Scientist: The target is a YokE-like PH domain-containing protein from Eubacteriales, possibly just one domain of it, and the binder is a 63-residue minibinder.

Target sequence: MALQYNLERGGATMADIQLEPGEALIGQGMMAYWEPVLGSSCNVWRGTIFVTNKRVCFRISWTSHMEFELKLSEIRGFTVGKHLFATKVTIHSKSEEKFTVTGFPVKKLQGWLVQMGIQKI

Starting binder: PRKRFYFRYPNSFLNKIRNIITILIMGIGEYLEDYGIPNAEEVVEELFEIVDEIFEELAELLQ

Modelled complex:
Amino acid sequence: MALQYNLERGGATMADIQLEPGEALIGQGMMAYWEPVLGSSCNVWRGTIFVTNKRVCFRISWTSHMEFELKLSEIRGFTVGKHLFATKVTIHSKSEEKFTVTGFPVKKLQGWLVQMGIQKI
Amino acid sequence: PRKRFYFRYPNSFLNKIRNIITILIMGIGEYLEDYGIPNAEEVVEELFEIVDEIFEELAELLQ
């Protein structure tokens, strides 16, 4: 059904997500992913975050693959911070990986995470 | 409006400036949404289109 929906909507969008059987999209929004690089620097890439009842994923706008994808069971929690007056959310995996995003739907993102049982820590 | 290809390996100084501008634009969007501006996403998208065009020109000049 997701493929059919996407094709009916004019098809060639880079922002769609292929949902698995039983998977429902909780929310999506434009955000920027902070890709870590050598040292303490990062690259900031615009894209779309997706929160479903099974996973949290991020796709950079000009790509066709998920930059990161975490099953809800792999997520320990999230933290909230500020940088340059923008709110950032860092998703912490149980394997100690960190995924930092910022963007204007950041309050909605926090709500979607909490709705899916992921705690602010 | 999606077509910007940014160099993942190119001029790191230009990428640092773009990072800062990206964060600032997202903060502007957050601020607009907090104040109830109904088209915050559209404004943010247009700002990014302008910035993408500027950085495309800068990348050509600096290559």

Where do they meet?

Colleague: On the target's strands around Met30, Val44 and Thr87, and the loops carrying Leu84, Phe85 and Phe104. The binder's first helix makes most of the contacts, supported by the second. All structures and effects on binding here are computed predictions, not measurements.

Scientist: With that design as the baseline, what do Ile23Met, Glu30Arg, Glu41Lys and Phe48Val do?

Colleague: Predicted affinity falls sharply, and no reliable pose emerges. In the baseline, binder Glu30 hydrogen-bonds to target Thr87, while Ile23, Glu41 and Phe48 lie against the target's Trp34, Phe104 and Met30, respectively. Reversing two charges near a lysine-bearing patch may hurt, but the mutations can't be judged separately.

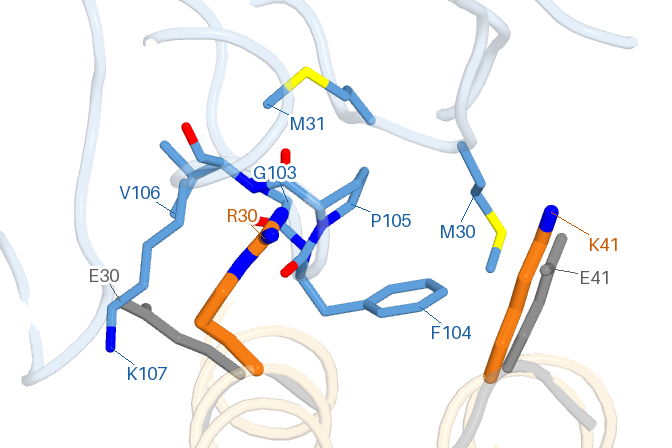
Glu30Arg and Glu41Lys on the earlier pose near target Phe104 and Lys107, with old side chains gray, new ones orange and target residues blue. In every panel, a dashed line is a polar contact in that particular model; only those that persist from model to model count as bonds in the text.

Scientist: What about Arg18Val, Thr22Tyr, Leu24Met and Glu30Trp?

Colleague: This candidate ranks far worse and can't be placed with confidence. Binder Arg18 and Glu30 normally hydrogen-bond to target Val44 and Thr87. Their replacements probably forfeit those bonds, and tyrosine may be too large where Thr22 meets target Val44.

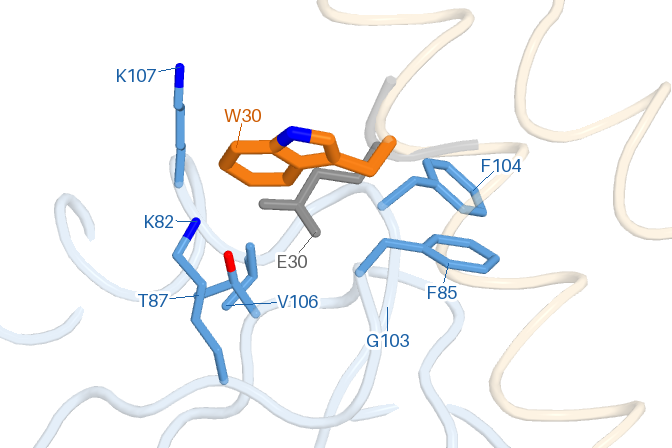
Glu30Trp beside target Thr87, Phe104 and Val106.

Scientist: And Leu24Val alone?

Colleague: Predicted affinity is about the same, so the baseline stays. Either side chain reaches target Phe85 from the first helix, suggesting a smaller hydrophobic group suffices here.

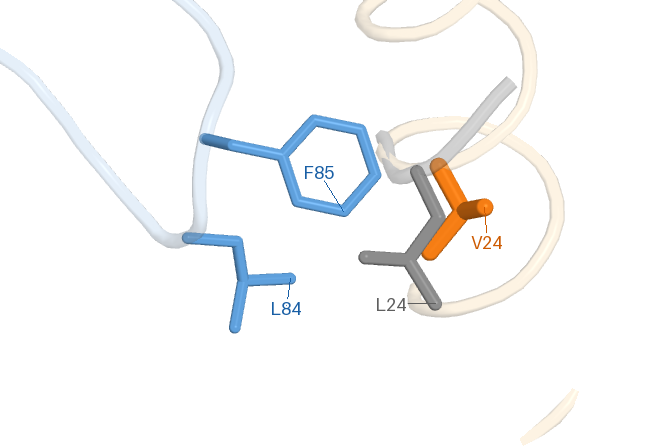
Leu24Val beside target Leu84 and Phe85.

Scientist: How do Glu30Val, Glu41Trp and Phe48Trp fare?

Colleague: The modelled interaction gets much weaker, leaving the pose uncertain. Valine can't reproduce glutamate's hydrogen bonds to target Thr87, and the second-helix tryptophans might crowd target Phe104 and Met30.

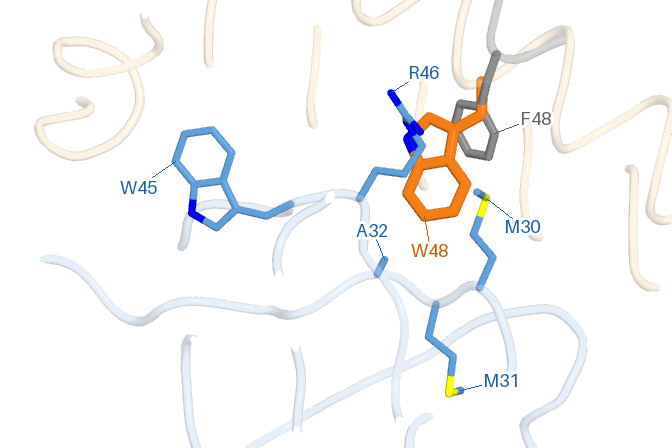
Phe48Trp near target Met30 and Arg46.

Scientist: What does Arg8Tyr do?

Colleague: It ranks about the same and isn't kept. This binder loop position goes from having no steady contact to resting against target Asn43 and Trp45, so added contact doesn't guarantee a gain.

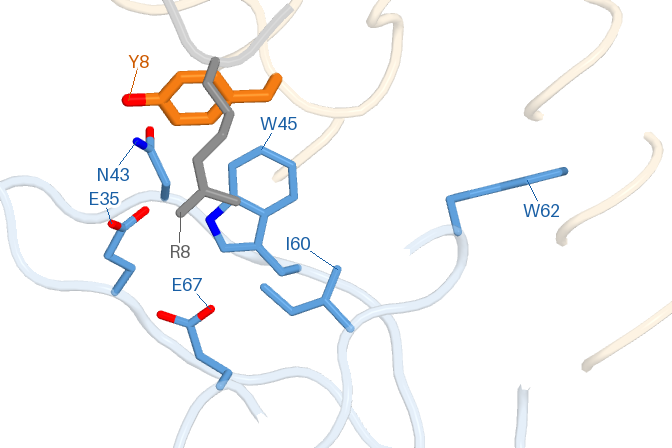
Arg8Tyr near target Asn43 and Trp45.

Scientist: And Asn19Leu, Met26His, Ile28Met and Glu30Tyr?

Colleague: That is a far poorer predicted binder, with no dependable pose. Leucine can't replace binder Asn19's hydrogen bonds to the backbone of target Cys42 and Val44. Histidine may fit poorly where flexible Met26 covers target Met30 through Ala32, and Glu30 is gone too. Binder Ile28 only grazes target Phe85 to begin with.

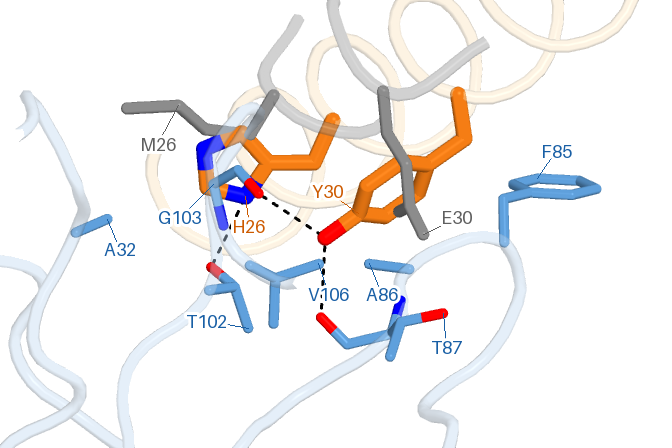
Glu30Tyr and Met26His near target Ala32, Thr87 and Gly103.

Scientist: What happens with Tyr9Pro, Pro38Glu and Ala40Val?

Colleague: Predicted affinity rises, and this becomes the baseline. Binder Val40, on the second helix, reaches target Phe104, which alanine doesn't, although binder Val44 loses contact with target Met30. Neither loop position, 9 or 38, has steady contact before or after. Covering the aromatic ring is a plausible cause, but it isn't isolated.

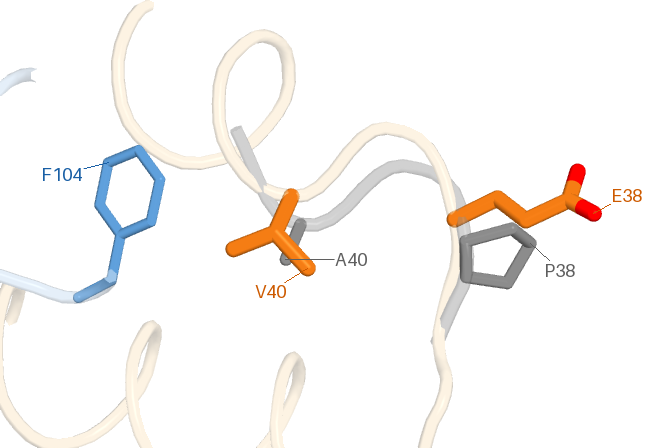
Ala40Val and Pro38Glu with target Phe104.

Scientist: How about Asn15Ser, Thr22Asn, Met26Val and Glu30Tyr?

Colleague: They are predicted to weaken binding greatly, and no trustworthy pose remains. The original residues line the first helix, meeting target Asn43, Val44, Met30 and Thr87, respectively, so hydrogen bonding and packing probably suffer together.

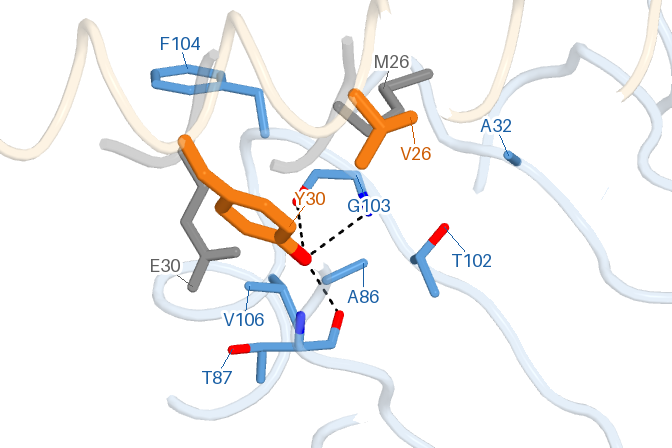
Glu30Tyr and Met26Val near target Ala32, Thr87 and Phe104.

Scientist: And Ile20Trp, Gly29Glu and Phe48Glu?

Colleague: Predicted affinity falls steeply, with the placement unresolved. In the baseline, Ile20 meets target Leu84, Gly29 brushes target Phe104, and Phe48 lies against target Arg46. Glutamate could in principle pair with that arginine, but losing the ring, or adding bulk and charge beside hydrophobic residues, may cost more.

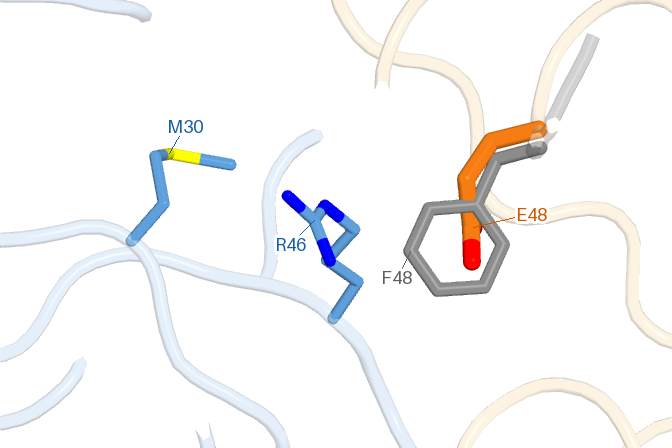
Phe48Glu near target Met30 and Arg46.

Scientist: What do Glu30Asp, Val44Ile and Phe48Tyr do?

Colleague: The candidate ranks worse. Binder Asp30 keeps target Phe104 but loses target Val106 and the hydrogen bonds to Thr87. Binder Ile44 still meets Phe104, and Tyr48 keeps target Arg46 while adding Met30. The likeliest reading is that aspartate has the charge but lacks the reach.

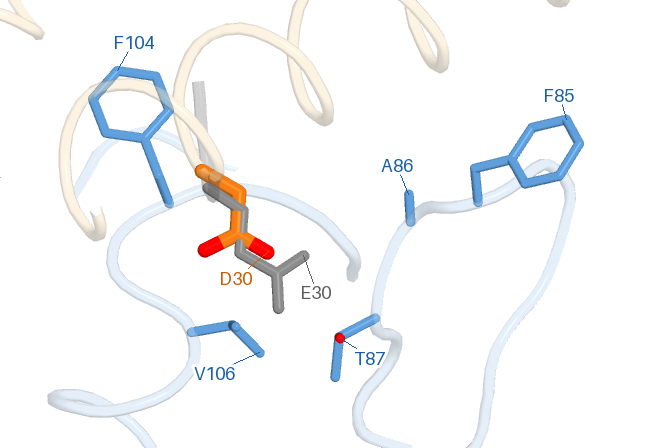
Glu30Asp near target Thr87, Phe104 and Val106.

Scientist: What about Pro1Gln, Arg18Gln, Gly27Ala and Phe55Leu?

Colleague: The modelled interaction gets stronger, and all four are carried forward. The pose shifts, and binder Ala27 nestles against target Phe85 and Ala86, which glycine only skims. Gln18 removes a positive charge that sits near target Arg46 in the preceding baseline. Neither Gln1 nor Leu55 has steady contact. Better packing, alanine's preference for helices and reduced repulsion could all contribute.

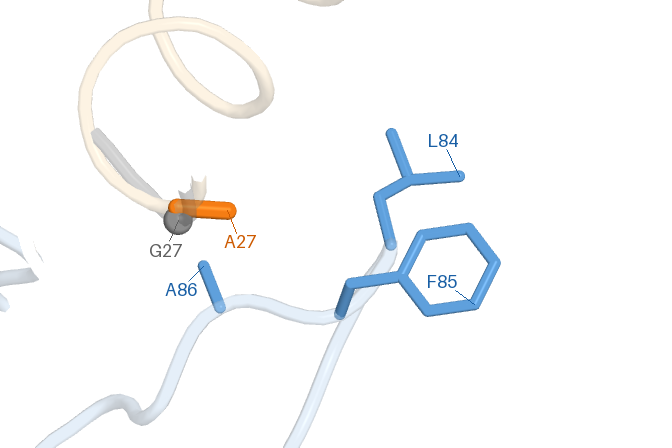
Gly27Ala beside target Phe85 and Ala86.

Scientist: And Arg8His?

Colleague: Predicted affinity hardly moves, so arginine stays. In this baseline, binder Arg8 touches target Asn43 and Trp45 and hydrogen-bonds to the target's Val44 backbone. Histidine instead meets target Trp62 in a shifted pose, apparently an even trade.

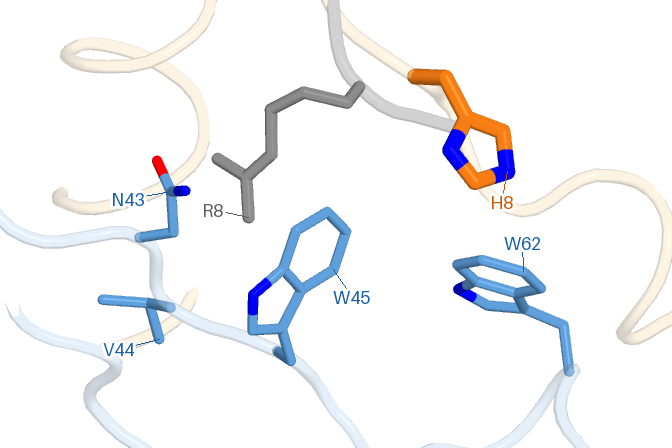
Arg8His near target Asn43, Trp45 and Trp62.

Scientist: How does Asn15Gln fare?

Colleague: It gives a better predicted binder and the new baseline. The longer amide, on the first helix, exchanges a hydrogen bond to target Asn43 for packing against Asn43 and Trp45. The pose shifts too: binder Pro9 replaces Tyr6 against target Trp45, binder Arg8 reaches target Trp62, and binder Arg4 approaches the like charge of target Arg46. The gain belongs to this mutation, but may come partly through that rearrangement.

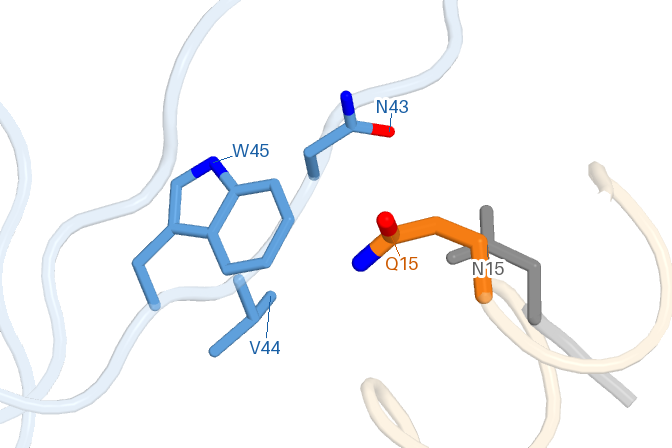
Asn15Gln beside target Asn43 and Trp45.

Scientist: What happens with Arg2Lys, Phe5Ala, Arg8Lys and Ala27Gly?

Colleague: The modelled interaction gets weaker. Without its methyl group, binder position 27 again scarcely reaches target Phe85 and Ala86. In the binder's loop, Lys2 has no steady contact, Ala5 grazes target Arg46, and Lys8 retains target Trp62. This supports a role for Ala27, though other contacts also go, including binder Tyr6's with target Ser61.

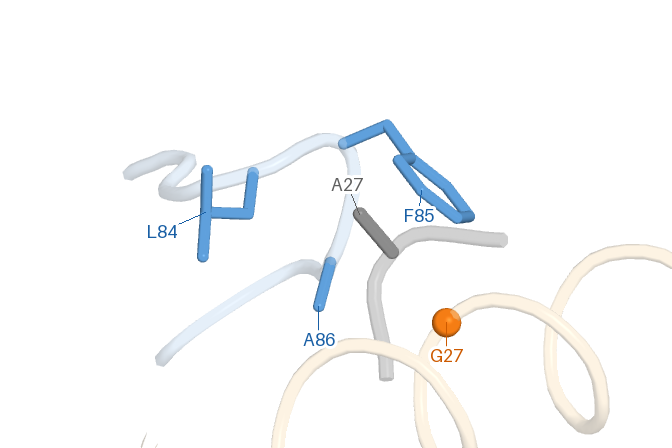
Ala27Gly beside target Phe85 and Ala86.

Scientist: And Val51Glu?

Colleague: It ranks about level, and the baseline stands. Neither side chain steadily touches the target from this second-helix position. Binder Gln18 loses a hydrogen bond to target Val44, and binder Asn19 and Thr22 lose some packing, suggesting those particular contacts matter little.

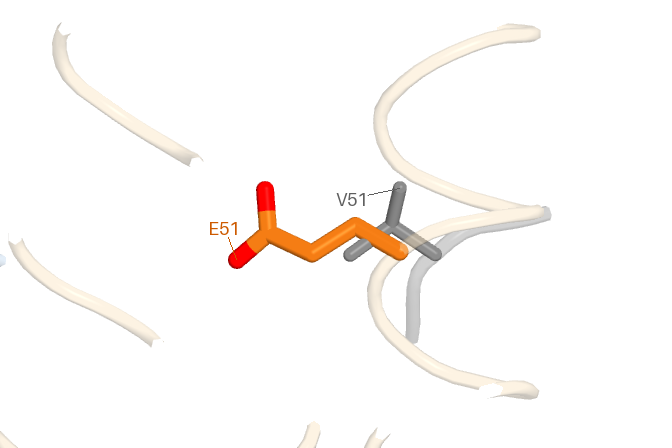
Val51Glu, with no target residue close enough to draw.

Scientist: What do Ile20Lys, Ile21Leu and Leu24Ile do?

Colleague: Together they are predicted to weaken binding. Binder positions 20 and 24 lose touch with target Leu84, as does the unchanged Ile23, while position 21 has no steady contact either way. Uncovering that hydrophobic loop residue may explain the drop.

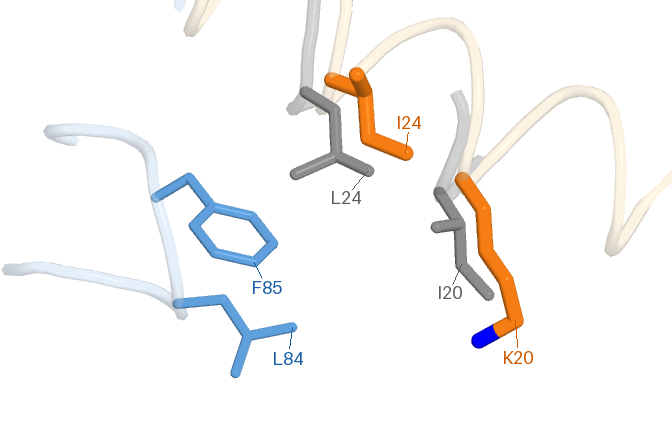
Leu24Ile and Ile20Lys near target Leu84 and Phe85.

Scientist: How about Tyr6Arg?

Colleague: Predicted affinity falls, so tyrosine stays. From the binder's loop, its ring rests against target Ser61 and Trp62, whereas arginine finds no steady partner. That aromatic packing appears useful.

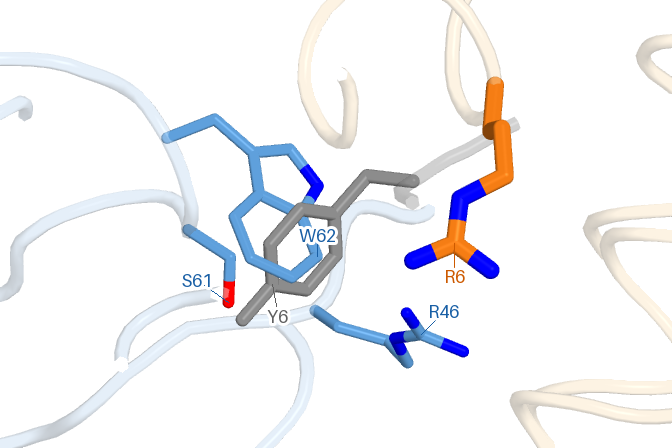
Tyr6Arg near target Arg46, Ser61 and Trp62.

Scientist: Which design is best overall?

Colleague: The one carrying Pro1Gln, Tyr9Pro, Asn15Gln, Arg18Gln, Gly27Ala, Pro38Glu, Ala40Val and Phe55Leu. It ranks far better than the start, with a confidently predicted interface.

Its sequence is: QRKRFYFRPPNSFLQKIQNIITILIMAIGEYLEDYGIENVEEVVEELFEIVDEILEELAELLQ

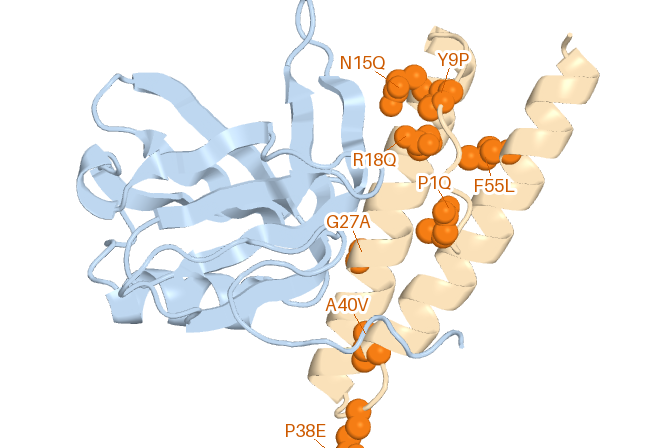
The final complex, with the target pale blue, the binder pale orange and side chains that differ from the start as orange spheres.

Scientist: So what does this target want from a binder?

Colleague: The predictions favor a first helix with polar anchors: Glu30 for target Thr87, and Asn19 for the backbone of target Cys42 and Val44. Between them, hydrophobic Ile23, Leu24, Met26 and a small Ala27 cover the target's strands and its Leu84 to Ala86 stretch, while binder Gln15 reaches target Trp45. Binder Val40 and Val44 suit target Phe104, and the binder's aromatic Phe48 and Tyr6 suit target Met30 and Trp62. Binder Asp34 and Asp52 form salt bridges with target Lys107 and Arg46, though no candidate tests them.

Every candidate replacing Glu30 ranks worse, albeit always with other mutations present. The predictions also argue against arginine at binder position 6 and, less directly, against glycine at 27, exposing target Leu84, or adding bulk and charge where the helices already pack closely.